A binder for this site has to cover greasy side chains such as methionine, leucine and isoleucine while also accommodating the asparagines, charged residues and backbone groups among them, which give up water on burial and need partners in return. The target is an RNA-binding S4 domain-containing protein from a Rikenellaceae bacterium, and the binder is a nanobody of 125 residues. All structures and binding outcomes described here come from computation, not measurement.

Target sequence: MNRPELQGLGLPERCTLPTESSDKEDDCVRVLRDELGGMAERKLLYTKLVNVLGITDSYARTKVARSISKGVILCNDNSIVTLP

Starting nanobody: QVQLQESGGGTVQPGGSLKLSCSAAPELMRRLNYMGWFRQAPGQEREFVAGIDLRDDRTYYADSVKGRFTISRDNAMNAVYLQMNSVKAEDTAVYYCAAIRIVTYSGRRSIEDYWGQGTQVTVSS

Residues are numbered sequentially along each chain, without an antibody numbering scheme. Swaps always refer to the nanobody, and each step is built on and compared with the best design so far.

At the start, the nanobody's CDR3 lies over the target's strand residues M39, L74, N76, I80 and T82, while CDR1 and CDR2 reach the region around target G37 and G38. The framework also takes part: F38 rests on target M39, A40 and L44, F48 covers target E35, L36 and G37, and R46 forms a salt bridge with target E41.

The first step, I100K+D113A in CDR3, ranks far lower than the start. Originally I100 sits against target M39 and T82, while D113 hydrogen bonds to target N76 and N78 and lies against I80. The variant has no reliable pose. Putting a charge on a nonpolar patch and removing a hydrogen-bond acceptor could each be costly, and their effects cannot be separated. Neither swap is kept.

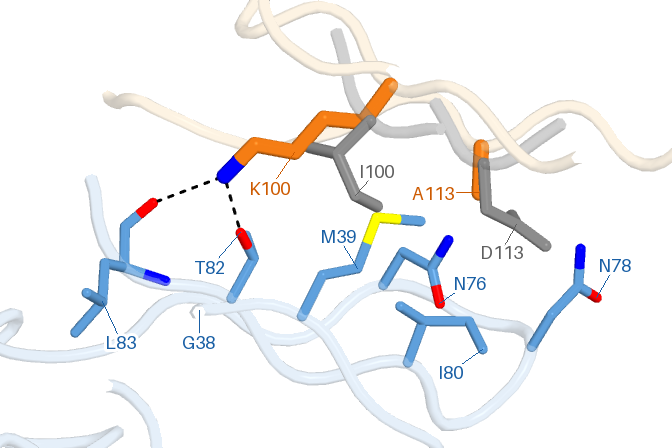
I100K+D113A near target M39, N76, N78 and T82, with old side chains in gray, new ones in orange and target residues in blue. The close-ups each come from a single predicted structure, whose polar contacts are dashed; the discussion ignores those that don't recur across predictions.

With Y105S, also in CDR3, predicted binding is essentially unchanged. Neither tyrosine nor serine makes lasting contact with the target, which probably explains why the ring is dispensable. Y105 stays.

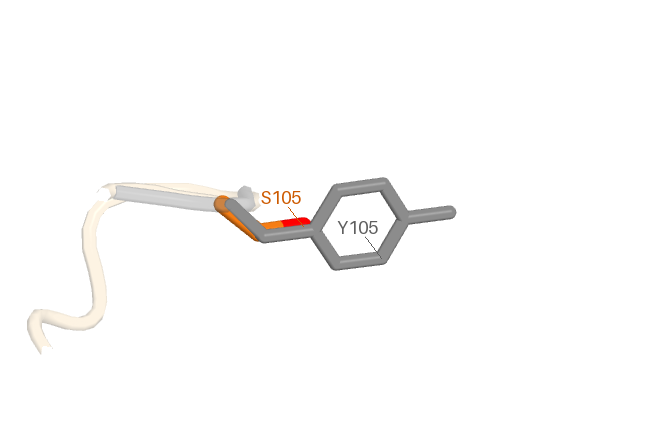
Y105S, with no target residue near enough to be drawn.

I111V in CDR3 is predicted to bind more tightly. Isoleucine touches target L74, C75, N76, I80, V81 and T82. Valine retains L74, N76 and T82, along with the backbone hydrogen bond to N76, while nanobody Y34 loses contact with target L83. The shorter side chain may settle more easily against the strands, although the contacts alone do not explain the gain. V111 is carried forward.

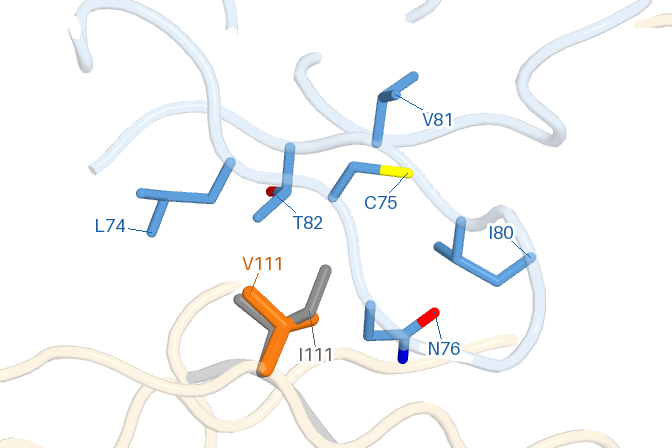
I111V beside target L74, C75, N76, I80, V81 and T82.

R109Y in CDR3 ranks about level with the best design so far. Arginine lies across target L74 and P84, whereas tyrosine reaches only L74, and nanobody Y34 regains target L83. The position seems to supply nonpolar surface, which an arginine stem or an aromatic ring can both offer. R109 is retained.

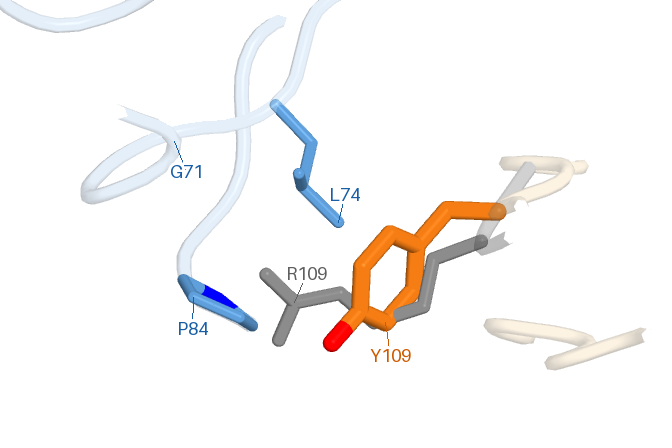
R109Y near target G71, L74 and P84.

Predicted binding is sharply reduced by D113L. Leucine is roughly the size of this CDR3 aspartate and might suit target I80, but it cannot accept hydrogen bonds from target N76 and N78, and no dependable pose emerges. Polar pairing appears to matter more here than added hydrophobic surface. The swap is dropped.

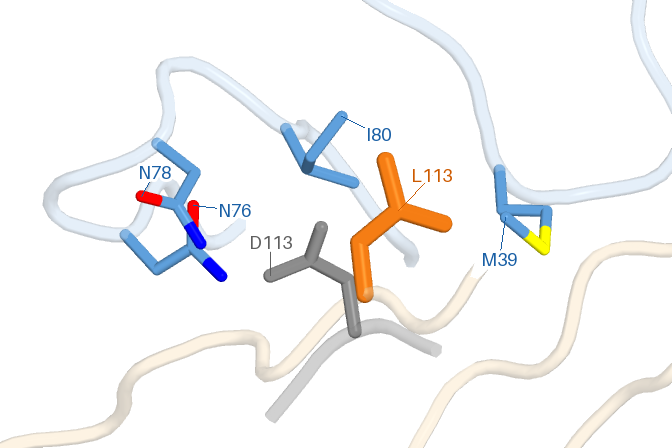
D113L, laid onto the earlier design's pose, near target M39, N76, N78 and I80.

D113N likewise ranks far lower, again without a trustworthy pose. Asparagine preserves the shape and polarity of aspartate but removes the charge and replaces an accepting oxygen with a donating NH2. Together with the leucine result, this suggests that the amides of target N76 and N78 call for a carboxylate. D113 stays.

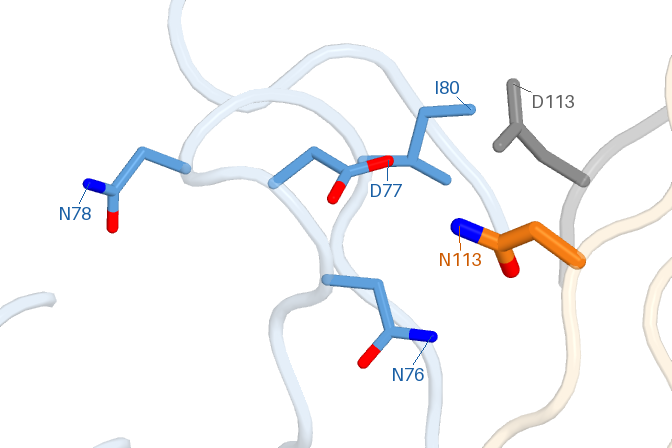
D113N beside target N76, D77, N78 and I80.

Y34S in CDR1 is predicted to bind much more weakly. Tyrosine at this stage rests on target G38 and M39, while serine makes no consistent contact. The framework loosens too, with F38 leaving target A40 and L44 and W115 leaving target I80. A side chain with some reach may be needed to seat the whole binding face. The swap is discarded.

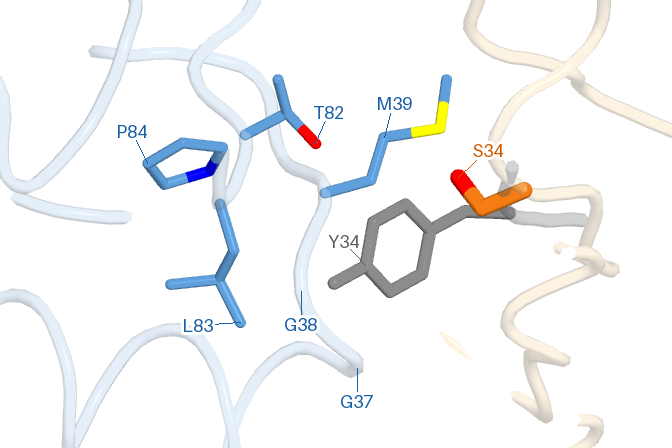
Y34S near target G37, G38, M39 and L83.

For Y60Q+I100R, predicted binding is greatly reduced. Y60 in CDR2 had covered target R33 and G37, and I100 had covered target M39 and T82, but the variant cannot be placed with confidence. The loss of a flat ring, the arrival of a long cation beside methionine, or both may be responsible. Neither swap is adopted.

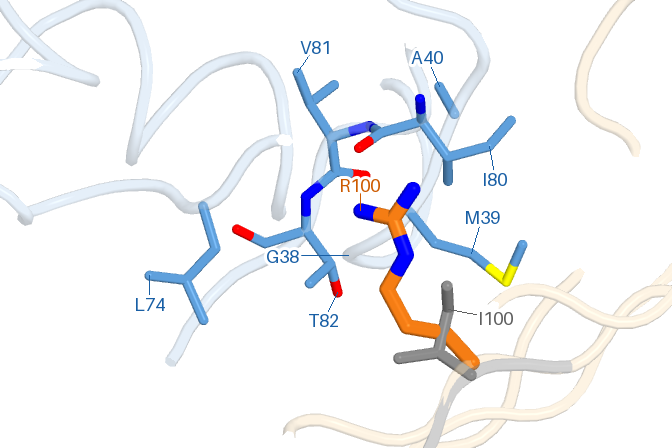
I100R, laid onto the earlier design's pose, near target G38, M39, I80 and T82.

Predicted binding is improved by Y34K. Lysine keeps the tyrosine's contact with target G38 but not with M39. Elsewhere, framework E45 gains a hydrogen bond to target T47, and A98 in CDR3 moves off target M39. Unlike serine, lysine has a long hydrocarbon stem that can lie over a glycine, so reach seems more important than aromaticity. K34 joins V111 in the best design so far.

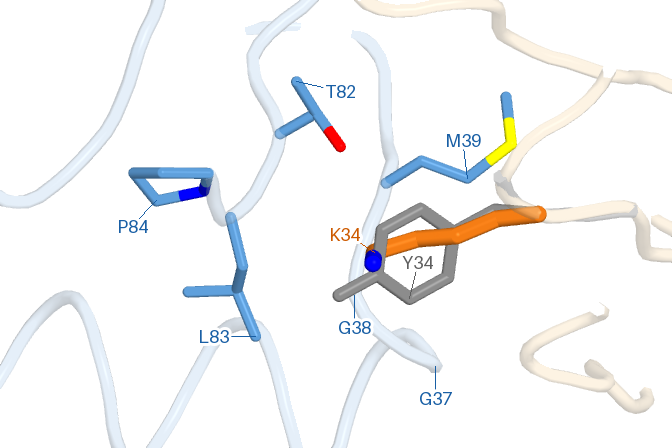
Y34K near target G37, G38, M39 and L83.

I100L ranks far lower. Leucine keeps isoleucine's contacts with target M39 and T82 and adds I80, yet nanobody K34 loses target G38, F38 loses target L44, and the hydrogen bond from E45 to target T47 disappears. Moving the branch point one carbon outward may push the nanobody out of register, so that a local gain costs contacts elsewhere. I100 is retained.

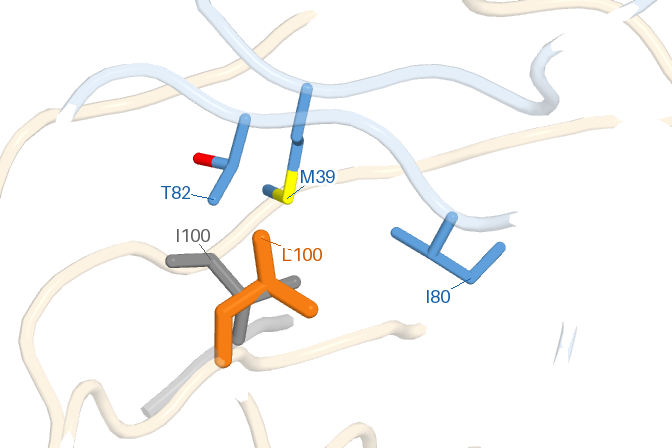
I100L beside target M39, I80 and T82.

With Y60S, the nanobody is predicted to bind far more weakly. Tyrosine spans target R33 and G37, whereas serine only grazes G37, and the bond between nanobody E45 and target T47 is lost. Glycine leaves the backbone exposed to a flat ring, and a hydroxyl on a short side chain is probably no substitute. Y60 stays.

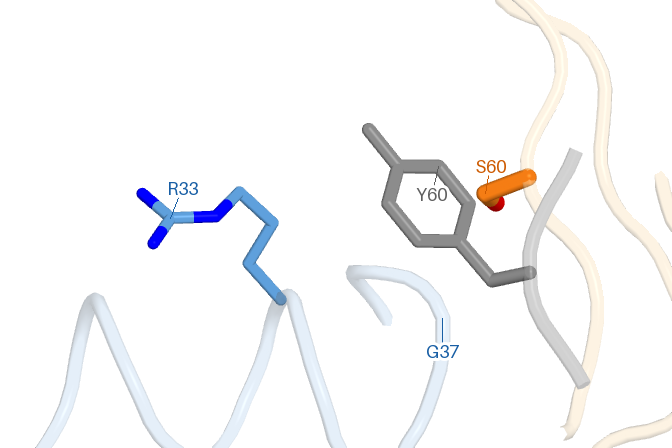
Y60S near target R33 and G37.

D56R+I100V ranks higher. In CDR2, D56 has no persistent target contact, and R56 just brushes target P84, while the neighboring R55 loses its hydrogen bond to the P84 backbone. In CDR3, valine holds target M39 but releases T82, and A98 returns to M39. Valine keeps the branching next to the backbone that leucine lacks, which may suit this spot, but neither swap can be credited separately. Both are carried forward.

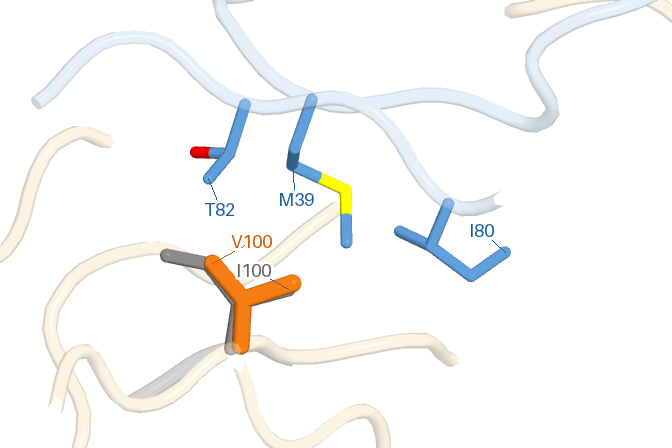
I100V beside target M39, I80 and T82.

V111A leaves predicted binding severely reduced. Valine fits against target L74, N76 and T82, with a backbone hydrogen bond to N76, while the alanine variant finds no convincing pose. Although trimming isoleucine to valine helps, trimming further probably leaves too little side chain to anchor this stretch of CDR3. V111 is kept.

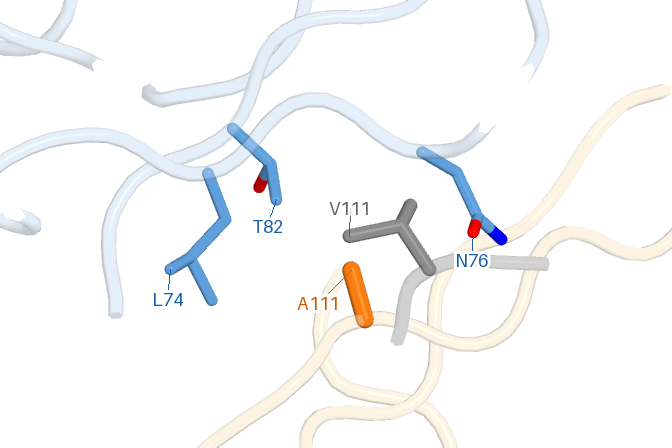
V111A beside target L74, N76 and T82.

R56K makes no appreciable difference to predicted binding. Arginine's faint contact with target P84 vanishes with lysine, so that contact is unlikely to contribute much. Because both residues are positive, this step does not test whether the charge matters. R56 remains.

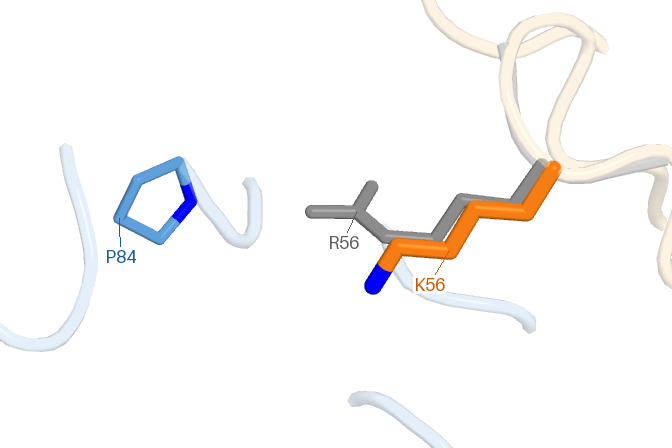
R56K near target P84.

Y60R+I102M ranks far lower and yields no reliable pose. It removes the ring over target R33 and G37, along with the CDR3 isoleucine that rests on target L74, T82 and P84. Arginine could be repelled by target R33, and flexible methionine may fill the space less well, but the cause cannot be assigned. Both swaps are set aside.

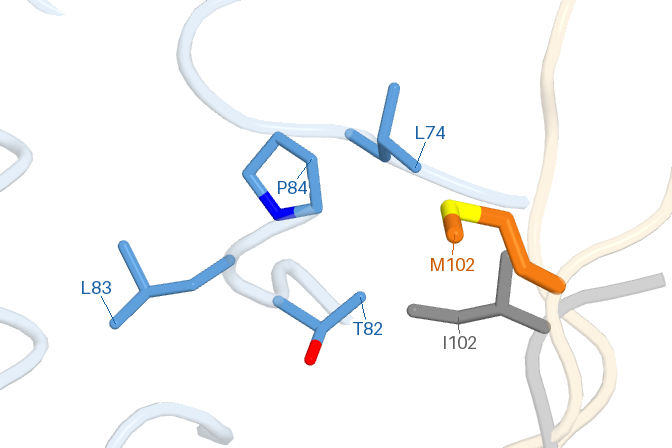
I102M near target L74, T82, L83 and P84.

After I102V, predicted binding is about the same. Valine keeps target L74 but gives up T82 and P84. Nanobody K34 loses a hydrogen bond it had acquired to the backbone of target L83, and R46 gains close contact with target E41. A branched hydrophobe on L74 may be all this position needs. I102 is left in place.

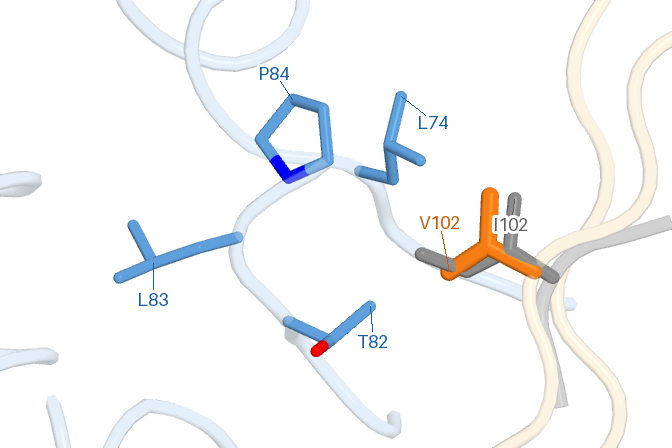
I102V near target L74, T82, L83 and P84.

R109M+V111Y is predicted to bind much more weakly. The contacts of R109 with target L74 and P84, and of V111 with target L74, N76 and T82, give way to an uncertain pose. Position 109 has already tolerated a swap, so crowding by tyrosine at 111 is the likelier cause, though this is not isolated. Neither is kept.

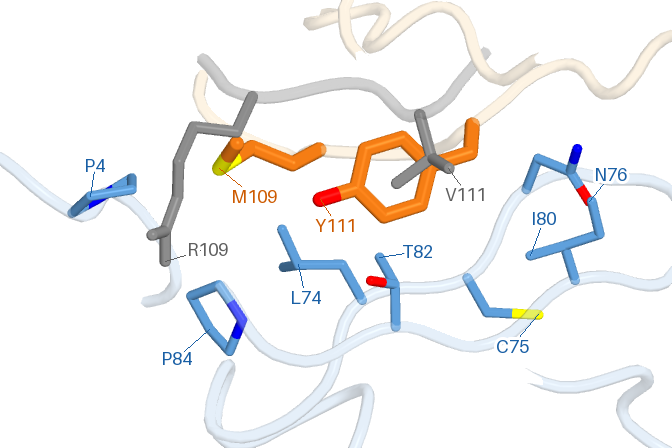
R109M+V111Y near target L74, N76, T82 and P84.

Y60N+V111T also ranks far lower. Asparagine keeps target G37 but loses R33. Threonine retains target L74 and the backbone hydrogen bond to N76, and adds a bond to the N76 backbone, but gives up valine's packing against N76 and T82. The rest of the nanobody shifts: K34 trades target G38 for a hydrogen bond to T82, F48 trades target E35 for M39, R46 presses against target E41, and F38 leaves target L44. The new hydrogen bonds apparently do not repay the lost packing, though either swap could be the cause. Both are dropped.

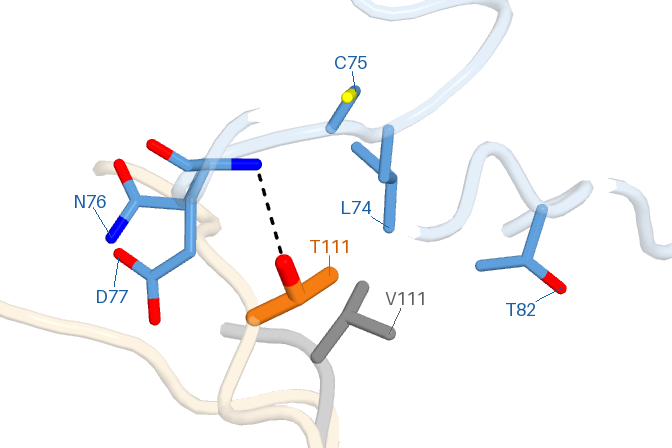
V111T beside target L74, C75, N76 and T82.

The best design overall carries Y34K+D56R+I100V+I111V. It ranks far higher than the start, and its interface is predicted with confidence. In this model, nanobody K34 lies on target G38 and M39 and hydrogen bonds to the backbone of target L83.

Final nanobody: QVQLQESGGGTVQPGGSLKLSCSAAPELMRRLNKMGWFRQAPGQEREFVAGIDLRRDRTYYADSVKGRFTISRDNAMNAVYLQMNSVKAEDTAVYYCAAVRIVTYSGRRSVEDYWGQGTQVTVSS

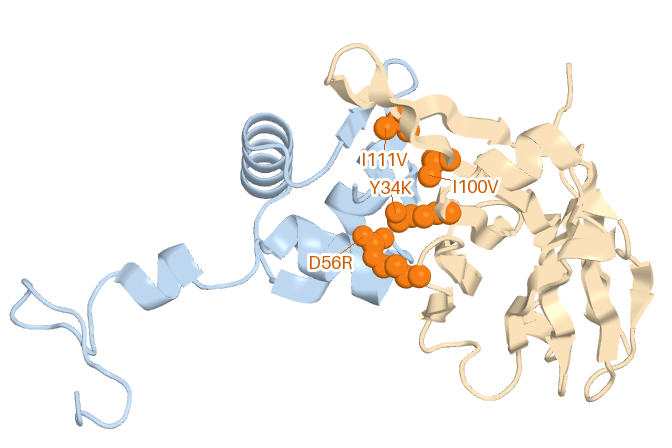
The whole final complex, with the target in pale blue, the nanobody in pale orange and side chains that differ from the start as orange spheres.

For this target, the predictions favor compact, branched hydrophobic residues in CDR3 next to a precisely matched polar group. Valine is preferred at nanobody position 111, against target L74, N76 and T82. Valine or isoleucine suits position 100, on target M39, and position 102, on target L74. Aspartate at 113 serves target N76 and N78. The region around target G37 and G38 favors tyrosine at nanobody position 60 and a long side chain at 34, with lysine ahead of tyrosine. Framework F38, R46, F48 and W115 complete the modelled interface but are never varied, while positions 56, 105 and 109 tolerate the single swaps tried.

The predictions argue against serine at 34 or 60, leucine at 100, alanine at 111, and even a close neutral substitute for D113. Positive charge at 60 or 100 and a bulky or polar residue at 111 are also suspect, though tested only in pairs. Throughout, fit appears to count for more than additional contacts.